# Fitting a minibinder to the loops of a DUF2237 protein

How can a small helical protein grip a surface made largely of loops? This site on a DUF2237 domain-containing protein mixes aromatic and other nonpolar side chains with charged residues and exposed backbone. A binder has to cover the greasy parts without burying polar groups that have no partner.

The target sequence: MENSRNVLGNELEICCGSPVTGWYRNGKCETNLSDRGAHVICAEMTAEFLEFTKAQGNDLSTPAPMFDFPGLQPGDRWCLCASRWKEALDAGVAPPVVLPATEESALNYVSLEELKQNALDV

The starting minibinder, 93 residues long: KLKYEKMSNKELIKIAKKYYKKMIKLFIESAGEMSSKMYKIMKRAIKYVGKLIKELKKTGDSKKAKKIFKEILKILKNAFNMFGENDLVKELN

Predicted complex (target, then binder):
Amino acid sequence: MENSRNVLGNELEICCGSPVTGWYRNGKCETNLSDRGAHVICAEMTAEFLEFTKAQGNDLSTPAPMFDFPGLQPGDRWCLCASRWKEALDAGVAPPVVLPATEESALNYVSLEELKQNALDV
Amino acid sequence: KLKYEKMSNKELIKIAKKYYKKMIKLFIESAGEMSSKMYKIMKRAIKYVGKLIKELKKTGDSKKAKKIFKEILKILKNAFNMFGENDLVKELN
């Protein structure tokens, strides 16, 4: 866990602990070979993105108690599937990203320039 | 796009079993790399979908069958989204 790197080349930071996010549900956007979605992009939810991604089949708004998922609201941070973030980017509705909390393998799906152009000011 | 409202109960059962098998395959392939939390969630979901498929097989009522099938789809989509199997979610949409 301490060895994971972000897209800036530094130690991967926590994305969100409440609601707890990440493939491992440890608050970090860490991944492994079984994470087929590459849930590596830490993004801050917007109403526009949540509506868009739900329409694409990725419902992040509706609670799913069986899956210990409370549903997300605008302002919540979440480790997004890299292709879902790219899909939103191509549609002009990409949510802002938190670069220090975005895992380095995100660069297999999107460019660092695309991420920086949509980075949240910290 | 899945248009199940005009399907027979036999067709609904066939589709539910097809995607249930895919859900189980994901679980088996990922079991050694899953977190404890993810493992418990998936095991719970697999058990419940199995129960719903048994109920789907028993019902002769078309309205009840579609209601059960809708619940199966909801759980399958949640599981596939959790794994990032976006193409599978799209097939069920």

Every structure and binding effect described here is a computational prediction, not a measurement.

At the start, the binder's second and third helices surround target Met66 and Phe67. Binder Met38 and Phe83 rest on target Trp23, while binder Glu29 and Glu85 pair with target Arg36. Each variant is made from, and compared with, the best binder so far, called the reference.

## Ser35 to Pro, Ala45 to Phe and Val89 to Thr

Are these edits together harmful or helpful to the complex?

Very harmful, by prediction, so none is kept. In the reference, Ser35 lies against target Tyr24, Ala45 against target Met66 and Phe67, and Val89 against target Gly57. The variant cannot be placed reliably on the target. A phenyl ring might crowd the space around position 45, but the blame cannot be divided among simultaneous edits.

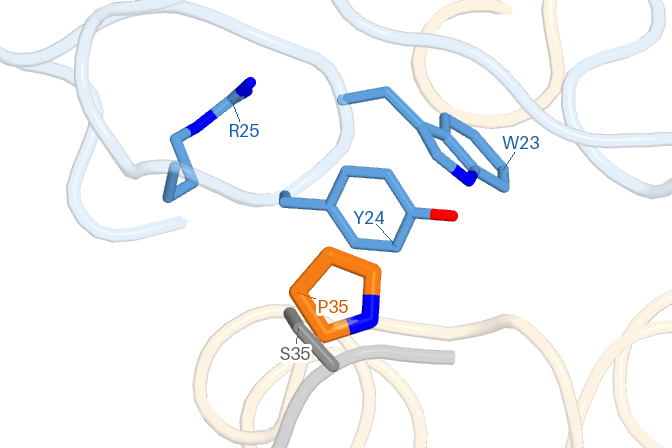
Ser35 to Pro, overlaid on the reference pose, with the old side chain gray, the new one orange, and target Trp23, Tyr24 and Arg25 blue. The close-ups each come from a single predicted structure, whose polar contacts are dashed; the description keeps to bonds found in a majority of the models.

## Glu33 to Ile

Say Glu33 to Ile goes into the binder. Gain, loss, or no real change in binding?

A large predicted loss. The glutamate, in a loop, hydrogen-bonds to the side chain and backbone of target Ser34, while its own backbone bonds to target Asn32. Isoleucine's side chain cannot accept hydrogen bonds, which may help explain why no dependable binding arrangement emerges.

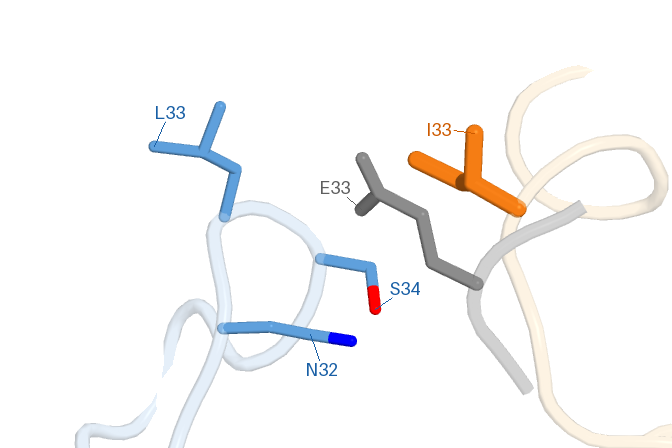
Glu33 to Ile beside target Asn32, Leu33 and Ser34.

## Ile75 to Tyr

Relative to the reference, would Ile75 to Tyr be expected to raise or lower binding?

Lower it sharply, the prediction says. Ile75, in the third helix, presses against target Met66 and Phe67, and with tyrosine the binder's placement becomes uncertain. A long ring with a polar tip probably fits this nonpolar cluster poorly.

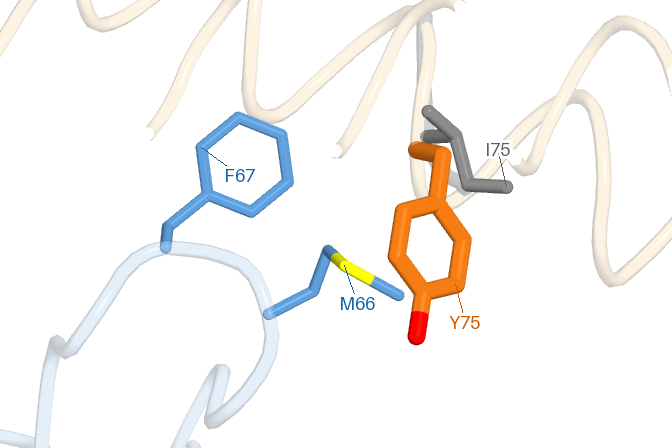
Ile75 to Tyr with target Met66 and Phe67.

## Asn93 to Gln

How does Asn93 to Gln alter the way the binder recognises the target?

Predicted recognition improves, and this variant becomes the reference. At the binder's C-terminus, asparagine only grazes target Ala55, Gln56 and Gly57, whereas glutamine settles against that glycine. The extra methylene plausibly supplies the reach to cover backbone that glycine leaves exposed.

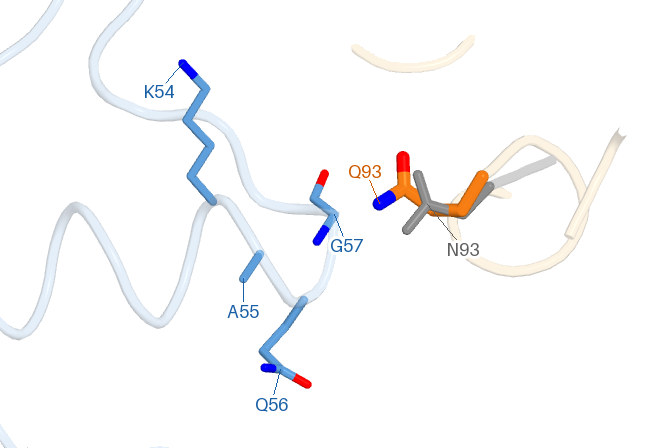
Asn93 to Gln near target Lys54, Ala55, Gln56 and Gly57.

## Lys37 to Ala

Does Lys37 to Ala harm or help the complex?

It harms the modelled complex. Lys37, in the second helix, lies along target Arg25, and alanine keeps no lasting contact with the target. Lysine and arginine are both positive, but their long side chains can still pack together, and that packing seems to outweigh any repulsion.

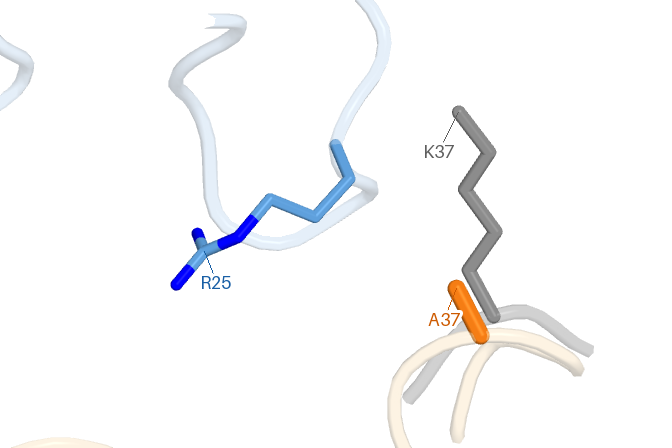
Lys37 to Ala with target Arg25.

## Phe83 to Leu

Suppose the binder carries Phe83 to Leu. Is there a gain in binding, a loss, or no real change?

No real change is predicted, and the reference stays. Leucine keeps this third-helix position against target Trp23, though the backbone hydrogen bond to target Gly37 disappears. Binder Leu26 also leaves target Arg36, and binder Glu33 loses its bond to the backbone of target Ser34. These contacts appear dispensable here.

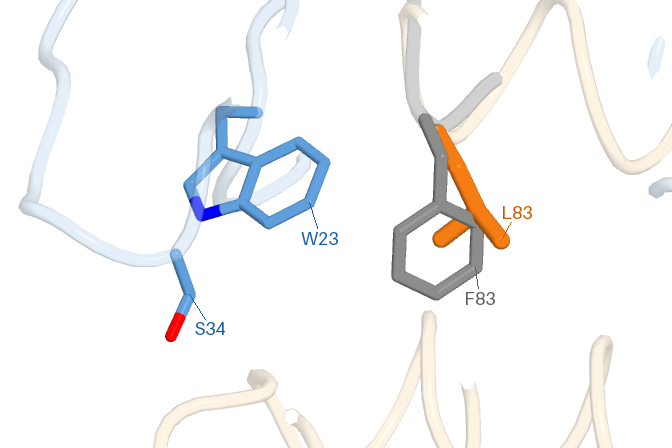
Phe83 to Leu with target Trp23 and Ser34.

## Ser35 to Pro

Would Ser35 to Pro alone be expected to raise or lower binding against the reference?

The prediction is much lower binding. Serine touches target Tyr24 from the loop before the second helix, and the proline variant has no trustworthy position on the target. Proline restricts the backbone and removes its amide hydrogen, which this version of the binder may accommodate poorly.

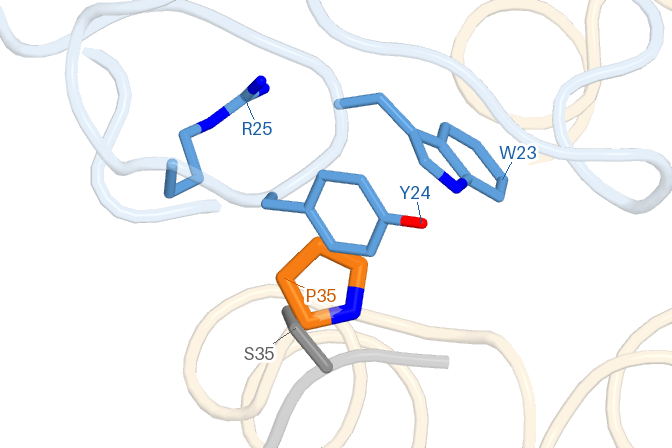
Ser35 to Pro, overlaid on the reference pose, with target Trp23, Tyr24 and Arg25.

## Glu33 to Ile, with Gln93 present

How does Glu33 to Ile affect recognition now that the reference carries Gln93?

Computed recognition worsens greatly. This time the contacts can be read: isoleucine keeps the backbone hydrogen bond to target Asn32 and still leans on target Ser34, but the glutamate's side-chain hydrogen bonds to that serine are gone. Packing alone appears unable to replace the polar side chain.

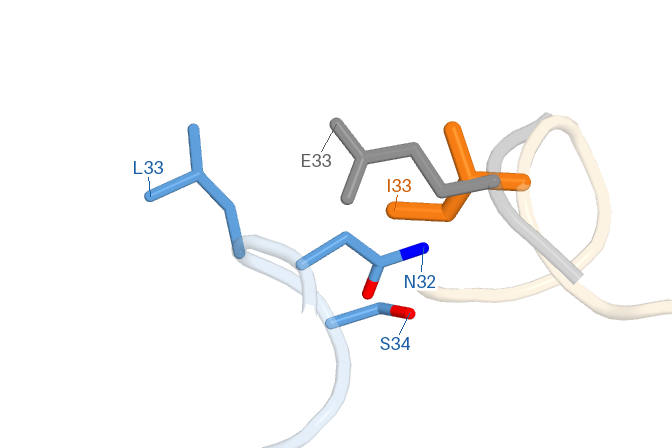
Glu33 to Ile with target Asn32, Leu33 and Ser34.

## Ser30 to Asp

Is Ser30 to Asp harmful or helpful to the complex?

Strongly harmful, as modelled. Serine, in the first helix, only brushes target Ser34, while aspartate forms a salt bridge with target Arg36, against which binder Glu85 now also packs. Hydrogen bonds are lost from binder Glu33 to the target Ser34 backbone and from binder Phe83 to target Gly37.

Those same bonds vanish harmlessly with Phe83 to Leu, so they hardly explain the result. Another carboxylate may be unwelcome where binder Glu29 and Glu85 already share the arginine.

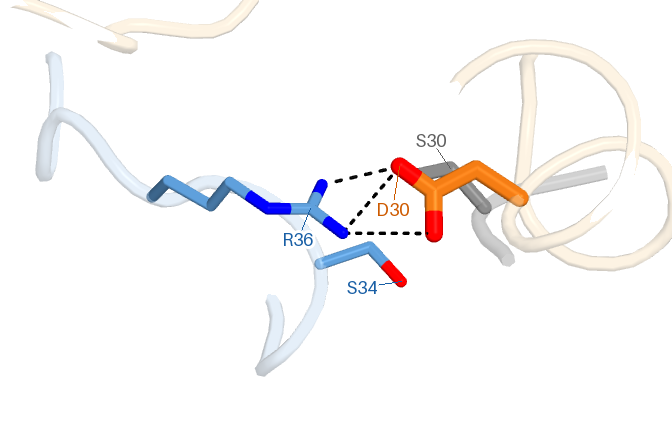
Ser30 to Asp near target Ser34 and Arg36.

## Ser30 to Asp, Glu33 to Ile and Asn86 to Lys

Say these edits arrive together. Gain, loss, or no real change?

A large loss in predicted binding, with no reliable complex to inspect. The first two edits are each damaging alone. Asn86 hydrogen-bonds to target Ser83 and rests on target Arg84, so lysine could bring like charges together, but its own effect is hidden.

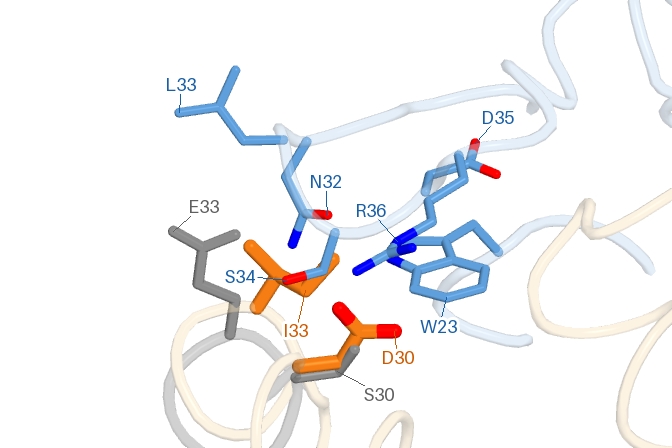
Glu33 to Ile and Ser30 to Asp, overlaid on the reference pose, with target Trp23 and Asn32 through Arg36.

## Met82 to Ile

Compared with the reference, should Met82 to Ile raise or lower binding?

Lower binding is expected. Both side chains reach target Phe67 from the third helix, and isoleucine adds a hydrogen bond from its backbone to target His39. Binder Met38 gains contact with target Arg25, and binder Asn81 with target Asn58, while binder Phe83 loses its bond to target Gly37. The contacts offer no clear cause, though a branched side chain may fit less well than flexible methionine.

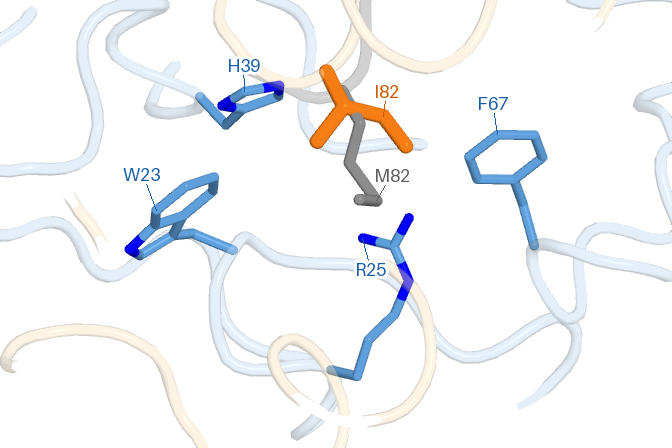
Met82 to Ile among target Trp23, Arg25, His39 and Phe67.

## Ala45 to Val, Lys74 to Gln and Asn86 to Leu

How does this combination change recognition of the target?

Modelled recognition improves, and all three edits pass into the new reference. Valine keeps alanine's contacts with target Met66 and Phe67 while offering more nonpolar surface. Lys74 only skims target Pro63, and glutamine has no steady partner on the target. Leucine gives up the hydrogen bond to target Ser83 but stays against target Arg84.

Binder Asn81 also gains packing with target Asn58, and binder Glu85 with target Arg36. Better nonpolar fit is a plausible cause, but no single edit can take the credit.

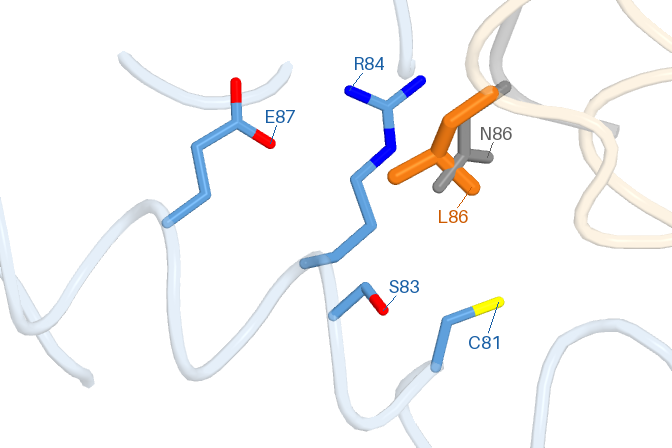
Asn86 to Leu with target Cys81, Ser83, Arg84 and Glu87.

## Phe83 to Leu, with Val45, Gln74 and Leu86 present

Is Phe83 to Leu harmful or helpful in this setting?

Neither; the prediction is roughly neutral, and phenylalanine stays. Its packing against target Trp23 and backbone bond to target Gly37 give way to faint contacts with those residues and with target Arg36 and His39. Again the aromatic ring seems to add little over leucine.

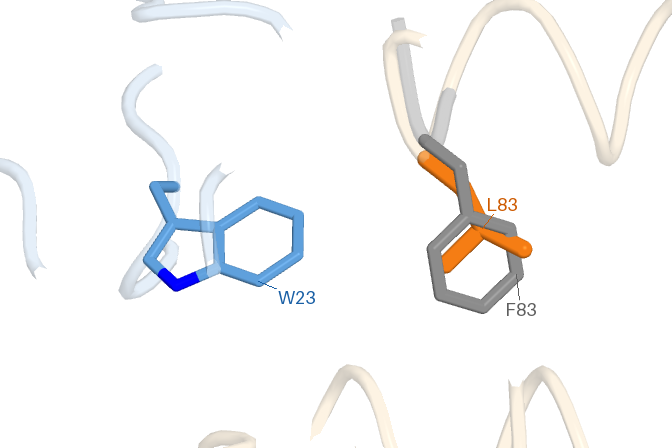
Phe83 to Leu beside target Trp23.

## Lys37 to Arg

Suppose Lys37 to Arg is built in. Does binding gain, lose, or stay much the same?

Predicted binding stays much the same, so lysine remains. Arginine lies against target Arg25 as lysine does, and binder Glu33 picks up packing with target Asn32. Taken with the alanine variant, this suggests that reach matters more here than the choice of basic group.

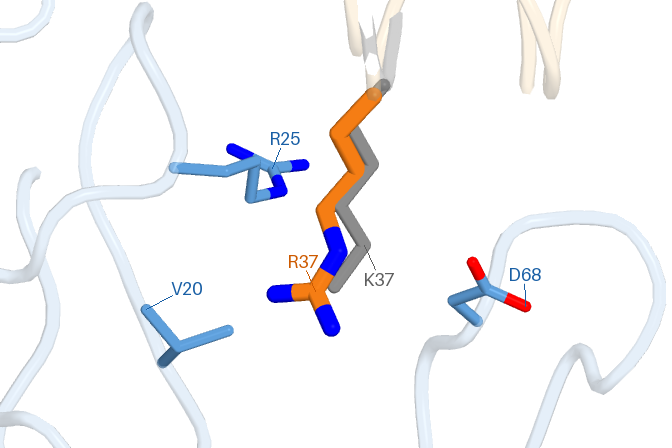
Lys37 to Arg with target Val20, Arg25 and Asp68.

## Met82 to Gln

Would Met82 to Gln be expected to raise or lower binding relative to the reference?

Lower it, according to the computation. Glutamine still touches target Phe67 and adds a hydrogen bond to target Arg25, but binder Met38 comes away from target Trp23. Since isoleucine also falls short, the position seems to prefer a side chain that is both nonpolar and unbranched.

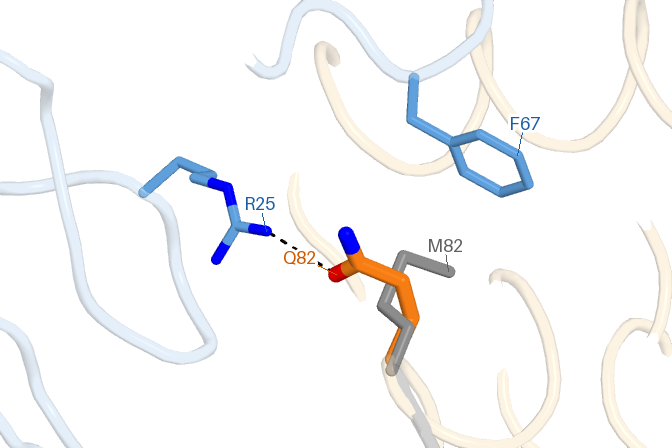
Met82 to Gln with target Arg25 and Phe67.

## Asn78 to Val, Asn81 to His and Leu86 to Ile

What do these edits together do to recognition?

Predicted recognition worsens severely. In the reference, Asn78 meets target Phe67 and Leu86 meets target Arg84. Binder Asn81 sits against target Asn58 and hydrogen-bonds to target Arg84 and the backbone of target Gly57. The variant finds no convincing placement. Histidine might disrupt that polar network, but either of the other edits could be responsible.

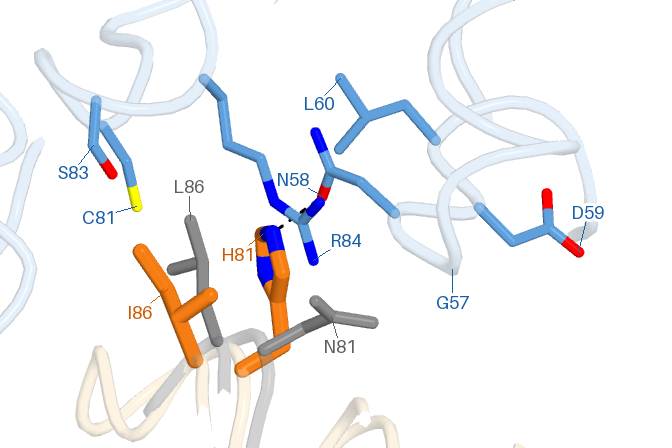
Asn81 to His and Leu86 to Ile near target Gly57, Asn58, Ser83 and Arg84.

## Asn78 to Arg

Does Asn78 to Arg help or harm the complex?

Neither, by prediction, and it is not kept. From the third helix, arginine retains contact with target Phe67, reaches target Ala64 and hydrogen-bonds to the backbones of target Asp59 and Thr62. Binder Gln93 also bonds to the backbone of target Ala55. However, binder Ile75 loses its packing with target Met66, as does binder Glu85 with target Arg36. The gains and losses may simply cancel.

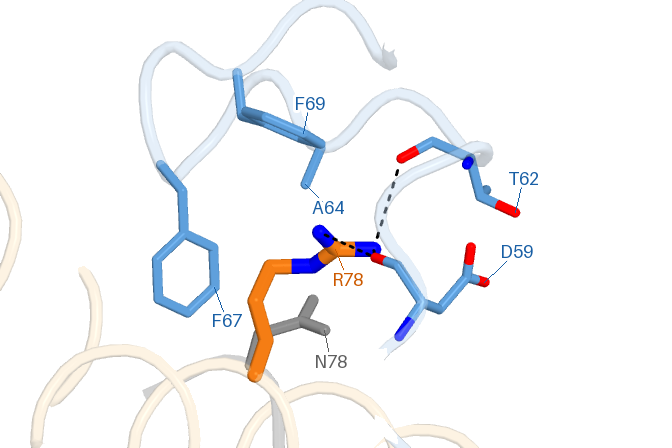
Asn78 to Arg with target Asp59, Thr62, Ala64, Phe67 and Phe69.

## Ser35 to Pro, with Val45, Gln74 and Leu86 present

Say Ser35 to Pro enters the present reference. Gain, loss, or no real change?

A predicted gain, and the variant becomes the reference. Serine rests on target Tyr24, whereas proline spans target Trp23 as well, and its ring is chemically well suited to aromatic faces. Binder Met82 gains packing with that tryptophan as binder Phe83 loses it. At target Ser34, binder Ser30 makes closer contact and binder Glu33 trades packing for a backbone hydrogen bond. Binder Glu85 stops packing against target Arg36.

This variant differs from the earlier lone proline variant only by Val45, Gln74 and Leu86. Those edits may seat the binder so that a stiffer loop fits, though the contacts do not show how.

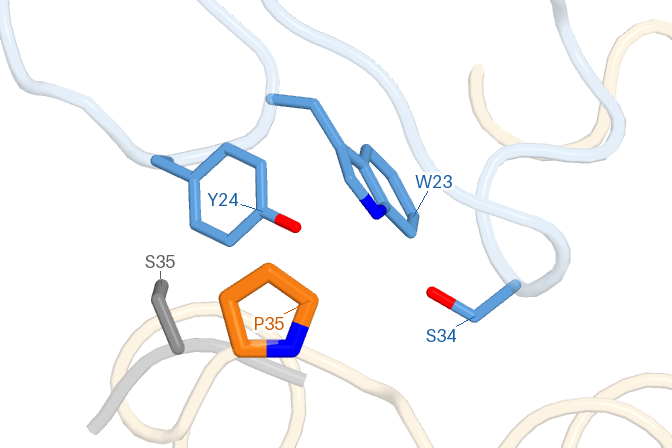
Ser35 to Pro with target Trp23, Tyr24 and Ser34.

## What does this target want from a binder?

The best design overall carries Ser35 to Pro, Ala45 to Val, Lys74 to Gln, Asn86 to Leu and Asn93 to Gln. Its predicted binding is far better than the starting design's, and its interface is modelled with confidence.

Its sequence: KLKYEKMSNKELIKIAKKYYKKMIKLFIESAGEMPSKMYKIMKRVIKYVGKLIKELKKTGDSKKAKKIFKEILQILKNAFNMFGELDLVKELQ

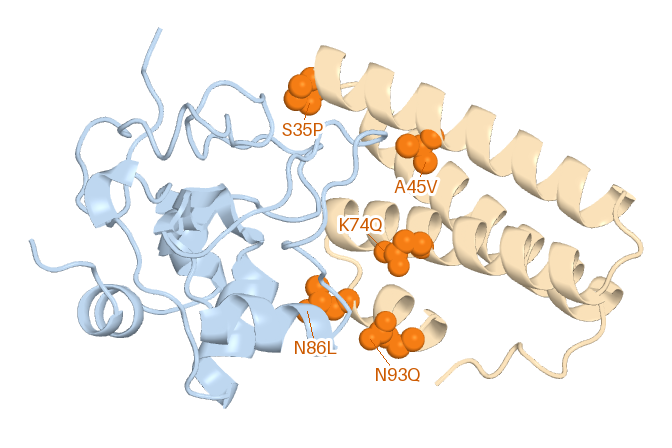
The whole final complex, with the target pale blue, the binder pale orange and the side chains that differ from the start as orange spheres.

The predictions favor close-fitting nonpolar cover for two patches. Binder Ile41, Val45, Tyr48, Ile75 and Ala79 surround target Met66 and Phe67, while binder Met34, Pro35, Met38 and Met82 cover target Trp23. Methionine is preferred at 82, and phenylalanine or leucine serves at 83. Proline at 35 is favored only in the variant that also has Val45, Gln74 and Leu86, which are themselves supported as a set.

Around these patches, the predictions favor keeping binder Glu33 beside target Asn32 and Ser34, a long side chain at 37 against target Arg25, and glutamine at 93 against target Gly57. The best design also retains salt bridges from binder Glu29 and Glu85 to target Arg36 and from binder Arg44 to target Asp68, along with the hydrogen bonds of binder Asn81, though none of these residues is edited alone.

They argue against tyrosine at binder position 75, aspartate at 30, isoleucine at 33, alanine at 37, and isoleucine or glutamine at 82. On this target, a new hydrogen bond or salt bridge does not guarantee better predicted binding, and an edit's value can reverse when the rest of the binder changes.